A nanobody against a FaeA/PapI family regulator

The nanobody covers two helical stretches and their neighbouring loops on a FaeA/PapI family transcriptional regulator from Aeromonas hydrophila. All structures and binding effects here are predictions, not measurements, and may be mistaken.

Target: MTTTKQQRTRCSCMRRDIVAFLATCPAPATTAEVGKALNISVYSARYQLRCLALAGVVQELNRGKGAKIRWTVCRD

Starting nanobody: QVQLVESGGGLVQAGGSLRLSCAASGFTISSTAVAWYRQAPGKEREWVAAIAGPNNYTKYADSVKGRFTISRDNAKNTVYLQMNSLKPEDTAVYYCYVDYGREYWGQGTQVTVSA

This is the structural model for those sequences.
């Protein structure tokens, strides 16, 4: 109970901060850039970004030739 | 209530320097992202630089890389833009910006660079 509530609260703040970063900086960001911006691991950033994408809040931009995955906030 | 107030603009000769300040209130800049934008007469507003997160992650537009430096002072809740080697094409109103649930813009500060 308590651990689950603390986990949800921490994840919620992290997701809010990821969205704020992506919305404030206009260029799409790689997973590594999100990690650096929030001072979290690339693994943690990837997990949160995938959750946000499933929720329709961010989108994964399709790669070009050999490009890293980049993220941006979904429009309306 | 989120508020952003820019200052430090002015008239400077090409090759000179200015430091802009963006004082934030209503939120804490240490864990979020703040950006600078600028708008020259007759042009659309363009992004200049951003600083984010507790590690001071920074990103710059190509046109200002190597000349401008974004930084922040968490104790003063203030973001700075140090502008060096200024060019006439840097002439614009400079705005600080945050998207924190919704868009917030400062009032802007005029920077004019004379040849």

Numbering is sequential along each chain, without an antibody scheme. Binder A33, A52 and Y57 gather around target F21, while binder Y57 and K59 make polar contacts with target E33. In CDR3, binder Y97 and D99 meet target A23 and T24. This design is the current lead, and each round builds on the lead of the moment.

Round 1 changes A to Y at position 50 and K to Y at position 59, both in CDR2, and ranks worse. Binder A50 rests against target C25, and binder K59 forms a salt bridge with target E33. The variant cannot be placed reliably, so crowding and lost charge pairing are only possible causes.

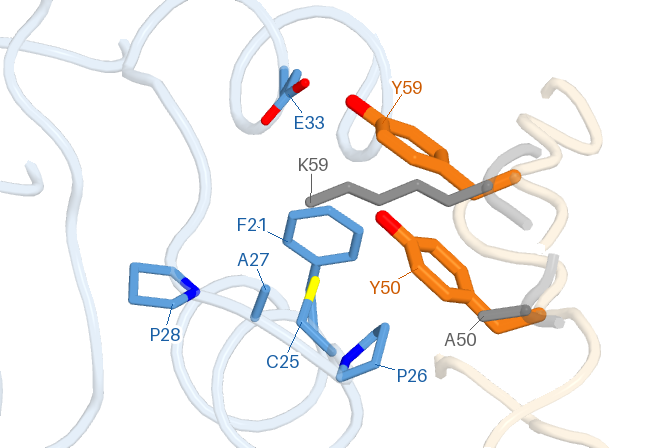
A50Y and K59Y near target F21, C25 and E33, with old side chains gray, new ones orange and target residues blue. Throughout, dashed lines are the polar contacts of just the one model drawn; some don't hold up in repeat predictions, and the text doesn't count them.

Round 2 changes S to Q at position 31 and A to L at position 35, in CDR1. The pair is expected to hurt. The original residues only graze target D17 and T24, respectively, and the variant's placement is uncertain, leaving the loss unexplained.

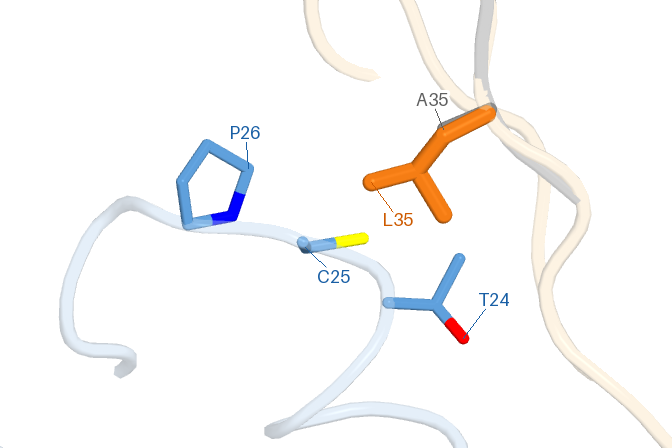
A35L, laid onto the earlier design's pose, near target T24, C25 and P26.

In round 3, with N to R at position 55 and D to Y at position 99, the modelled interface improves. Binder R55 keeps contact with target N39 but drops the hydrogen bond. Binder D99 touches target A23 and makes a backbone hydrogen bond to T24, whereas Y99 covers both V19 and A23, a nonpolar patch that plausibly suits a ring better than a charge.

Elsewhere, binder A33 gains target A20 and binder Y100 gains target R16, while binder G53 loses its backbone hydrogen bond with target A37. The substitutions share the credit, and both enter the current lead.

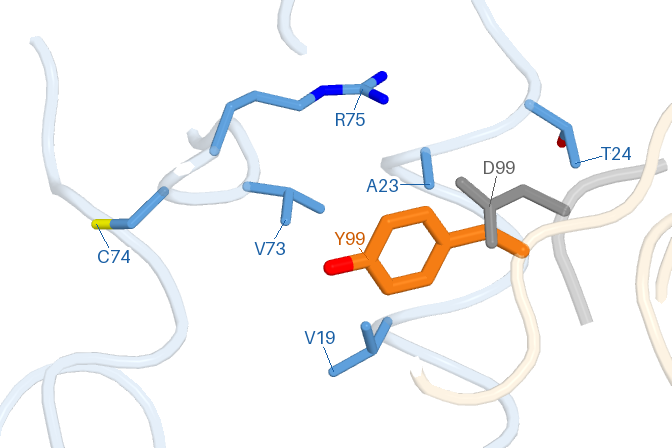
D99Y near target V19, A23, T24 and V73.

Round 4 tries P to R at position 54 and Y to L at position 57, and ranks far worse. In CDR2, binder P54 lies against target L38 and N39, while binder Y57 spans target F21, E33, K36 and A37. No dependable pose emerges, but leucine lacks both the broad ring and the hydroxyl that can bond to E33.

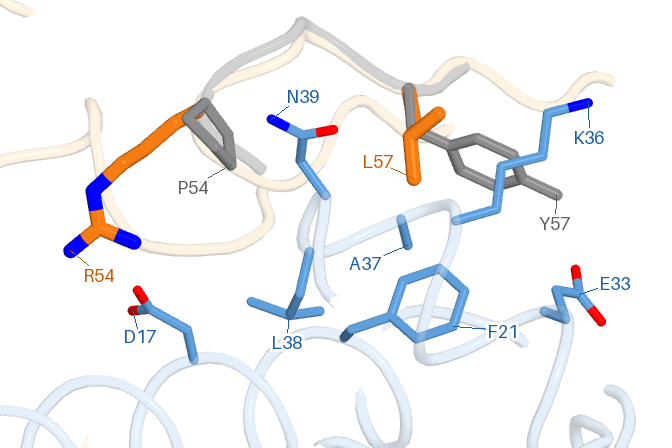
P54R and Y57L, laid onto the earlier design's pose, near target F21, E33, L38 and N39.

Round 5 changes P to Y at position 54 and Y to H at position 57. The modelled interface deteriorates sharply, with no trustworthy placement. Histidine is aromatic but shorter, and may not bridge target F21 and E33. Losing the rigid proline beside target L38 could also contribute.

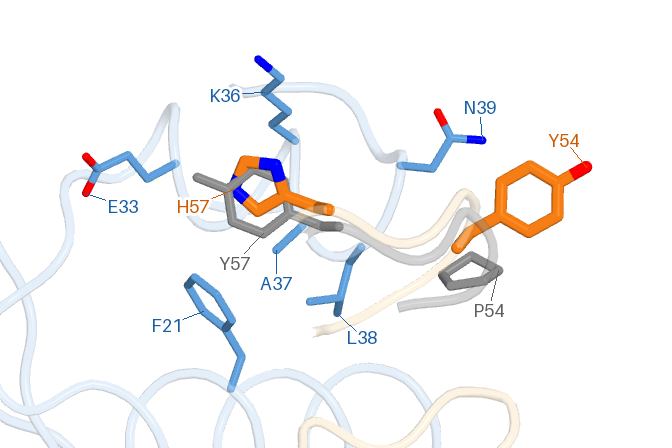
P54Y and Y57H near target F21, E33, L38 and N39.

Round 6, P to T at position 54 with Y to Q at position 97, ranks about the same and is not kept. Binder T54 loses steady contact with target L38 and N39, and Q97 only brushes target A23 and T24, where tyrosine presses on T24. Proline thus seems dispensable, which points suspicion at position 57 in the previous two rounds.

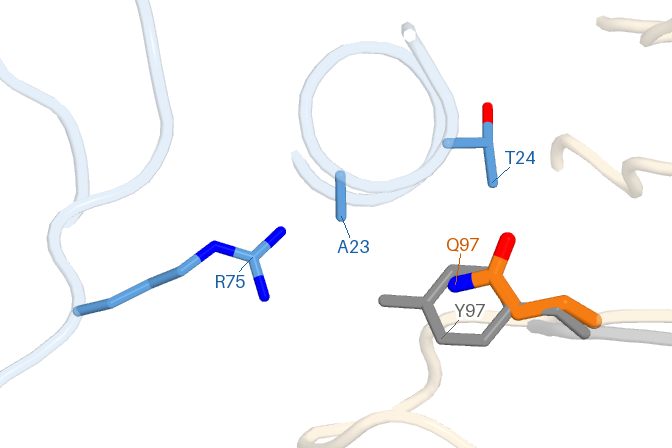
Y97Q near target A23, T24 and R75.

Round 7 substitutes A to Y at position 52 and Y to R at position 100, which is expected to hurt. Binder Y52 adds target A37 to its contact with F21, but binder A33 and Y57 both lose F21, and Y57 loses its hydrogen bond to target E33. The larger ring may displace its neighbours. Binder R100 also puts a positive charge near target R16, where tyrosine had rested.

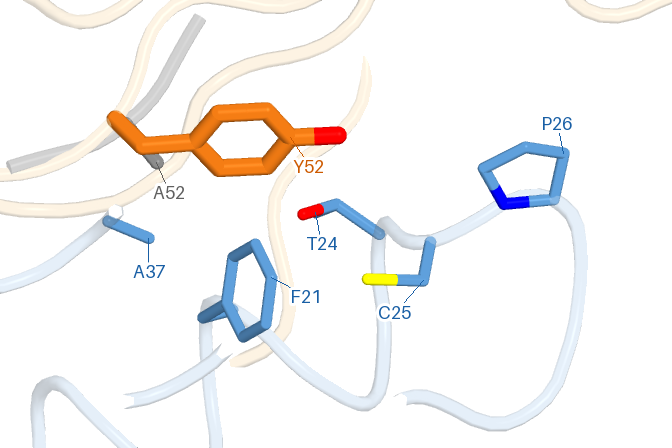
A52Y near target F21, T24 and A37.

With A to P at position 52 and Y to T at position 57, round 8 ranks far worse. Both original residues touch target F21, and the variant has no reliable pose. Proline may distort CDR2, and threonine is probably too short to replace tyrosine's reach.

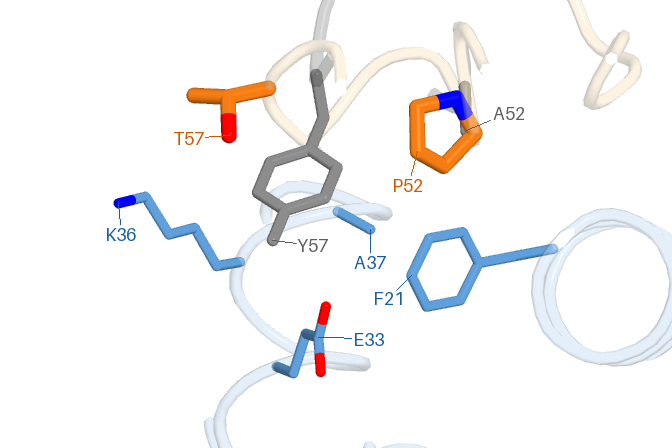
A52P and Y57T, laid onto the earlier design's pose, near target F21, E33, K36 and A37.

Round 9 changes A to G at position 52 and G to S at position 53, and the modelled interface deteriorates greatly. Binder A52 meets target F21, and G53 skims target A37. The new contacts cannot be trusted, but moving the glycine may alter which backbone shapes the loop can adopt.

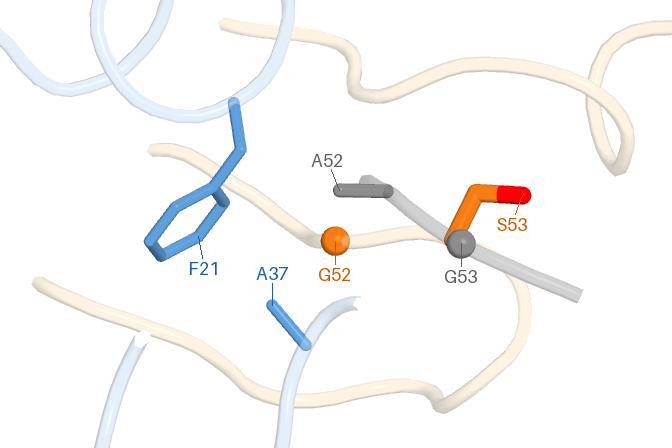
A52G and G53S near target F21 and A37.

Round 10 pairs Y to I at position 99 with E to D at position 103, in CDR3. It is expected to hurt badly, and its placement is unresolved. Binder E103 has no stable partner in the current lead, so losing the ring over target V19 and A23 is the likelier cause.

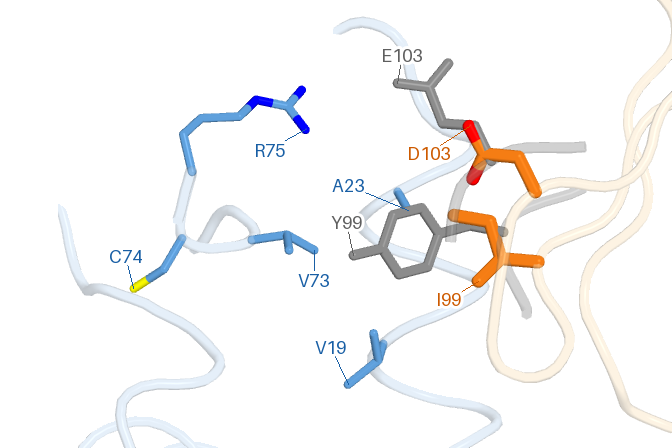
Y99I and E103D near target V19, A23, V73 and R75.

Round 11 changes I to S at position 29 and A to G at position 52. The ranking is essentially unchanged, and the current lead stays. Binder S29 gains a faint contact with target D17. Binder G52 and A33 lose target F21, while binder Y57 loses target K36 and its hydrogen bond to E33. The contacts do not explain why this costs so little, but the tolerance suggests that serine 53, or the combination, hurts in round 9.

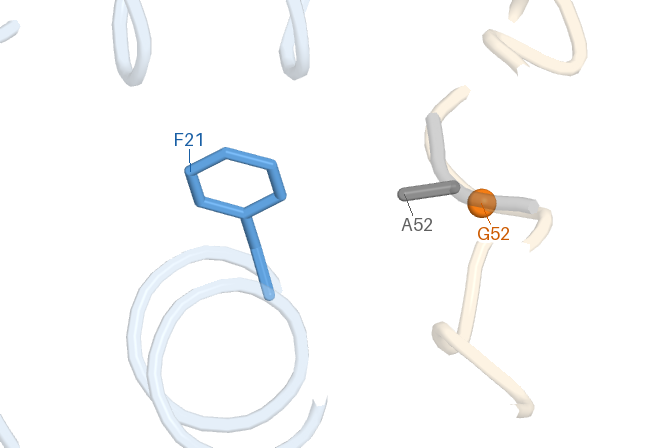
A52G beside target F21.

Round 12, A to P at position 52 with Y to H at position 97, ranks far worse. The original residues lean on target F21 and T24, respectively, and no credible pose remains. Both variants with proline 52 fare poorly, consistent with backbone strain, though neither isolates it.

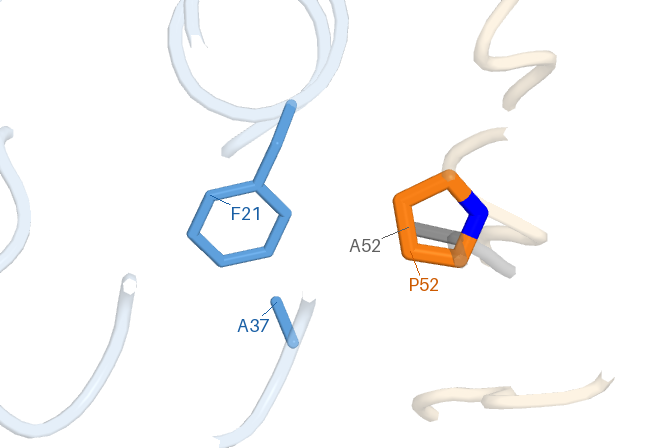
A52P near target F21 and A37.

Round 13 changes S to R at position 30 and A to S at position 50, and is expected to help. Binder position 30 makes no lasting contact either way. Binder A50 now only grazes target T24 and C25, whereas S50 hydrogen-bonds to the T24 backbone. A hydroxyl added with little bulk is the likelier source of the gain, and both substitutions join the current lead.

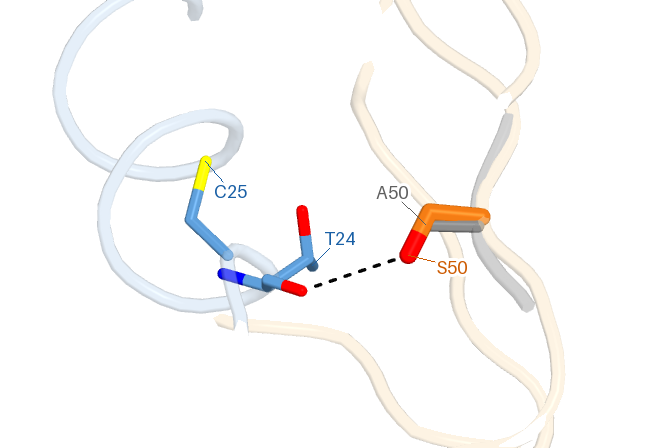
A50S near target T24 and C25.

Round 14 combines Y to R at position 100 with E to D at position 103. It ranks better and becomes the current lead. Binder E103 has by now formed a salt bridge with target R75, which the shorter D103 preserves. Binder R100 lies against target R16, as tyrosine did, despite their like charges, and binder R55 loses a regained hydrogen bond to target N39.

These contacts do not explain the gain. The result does suggest that the losses in rounds 7 and 10 owe more to positions 52 and 99.

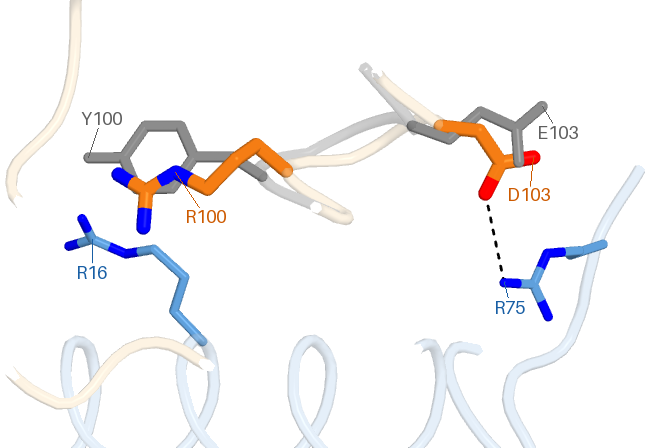
Y100R and E103D near target R16 and R75.

In round 15, with A to I at position 33 and Y to N at position 99, the modelled interface deteriorates severely. Binder A33 nestles among target A20, F21 and T24, and Y99 now covers target V19, A23 and V73. The variant cannot be placed with confidence. Isoleucine may overfill its space, and asparagine may leave the nonpolar patch uncovered.

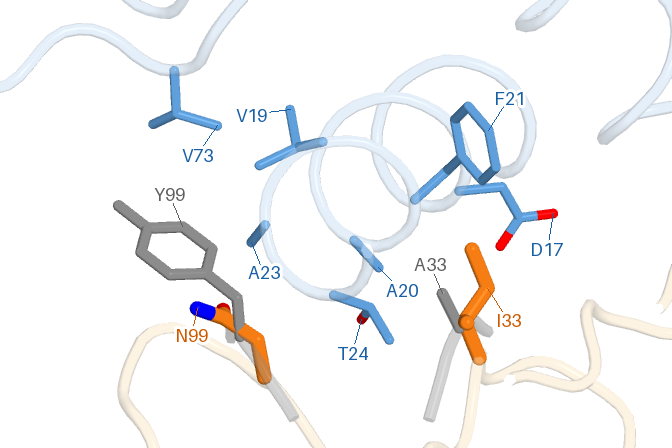
A33I and Y99N near target V19, A20, F21, A23 and T24.

Round 16 changes T to W at position 32 and K to M at position 59, and ranks worse. Binder T32 only skirts target D17 and A20, whereas W32 rests on R16 and A20. Binder M59 trades the salt bridge with target E33 for contact with F21. Binder Y57 also loses its bond to E33, and R100 its packing against target R16. The added nonpolar contact apparently does not repay these losses.

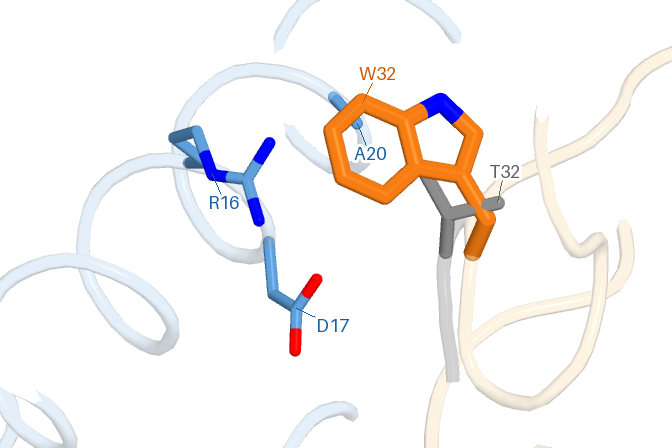
T32W near target R16, D17 and A20.

Round 17, Y to P at position 97 with D to N at position 103, is expected to hurt greatly. Binder Y97 covers target A23 and T24 and hydrogen-bonds to R75, which also pairs with binder D103. Neither replacement holds a target contact. Binder S50 loses its bond to target T24, and Y99 exchanges target V73 for A20, suggesting that the disturbance spreads across the interface.

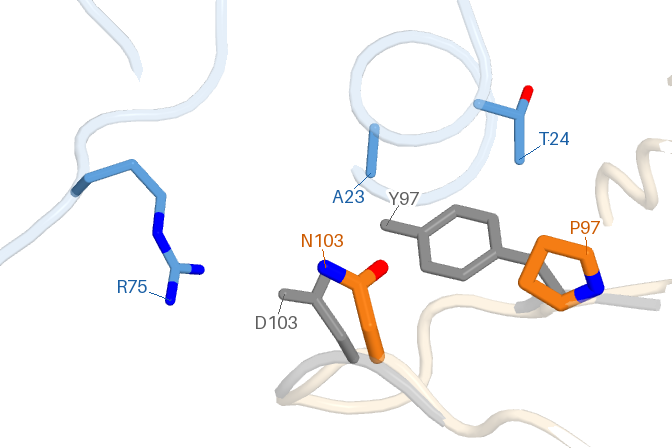
Y97P and D103N near target A23, T24 and R75.

The best design overall comes from round 14 and ranks far better than the start, with a confidently predicted interface. It carries S30R, A50S, N55R, D99Y, Y100R and E103D.

Final nanobody: QVQLVESGGGLVQAGGSLRLSCAASGFTIRSTAVAWYRQAPGKEREWVASIAGPRNYTKYADSVKGRFTISRDNAKNTVYLQMNSLKPEDTAVYYCYVYRGRDYWGQGTQVTVSA

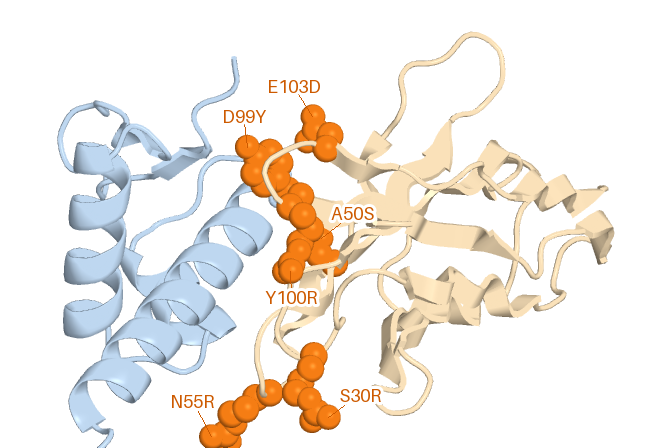
The whole final complex, with the target pale blue, the binder pale orange and side chains that differ from the start as orange spheres.

Since the substitutions come in pairs, the preferences at single positions are inferences. The predictions favor tyrosine at binder position 57, across target F21, E33, K36 and A37, and at 99, over target V19, A23 and V73. Between these rings they favor small binder residues: alanine at 33, alanine or glycine at 52, and serine at 50 to bond with the target T24 backbone. They also favor complementary charges, with binder K59 facing target E33 and binder D103, supported by Y97, facing target R75.

Binder position 54 tolerates threonine, and arginine at 100 is acceptable despite the nearby positive charge. The predictions argue against bulk at 33, 50 or 52, proline at 52 or 97, replacing glycine 53, shrinking the tyrosines at 57 and 99, and neutralizing either salt bridge.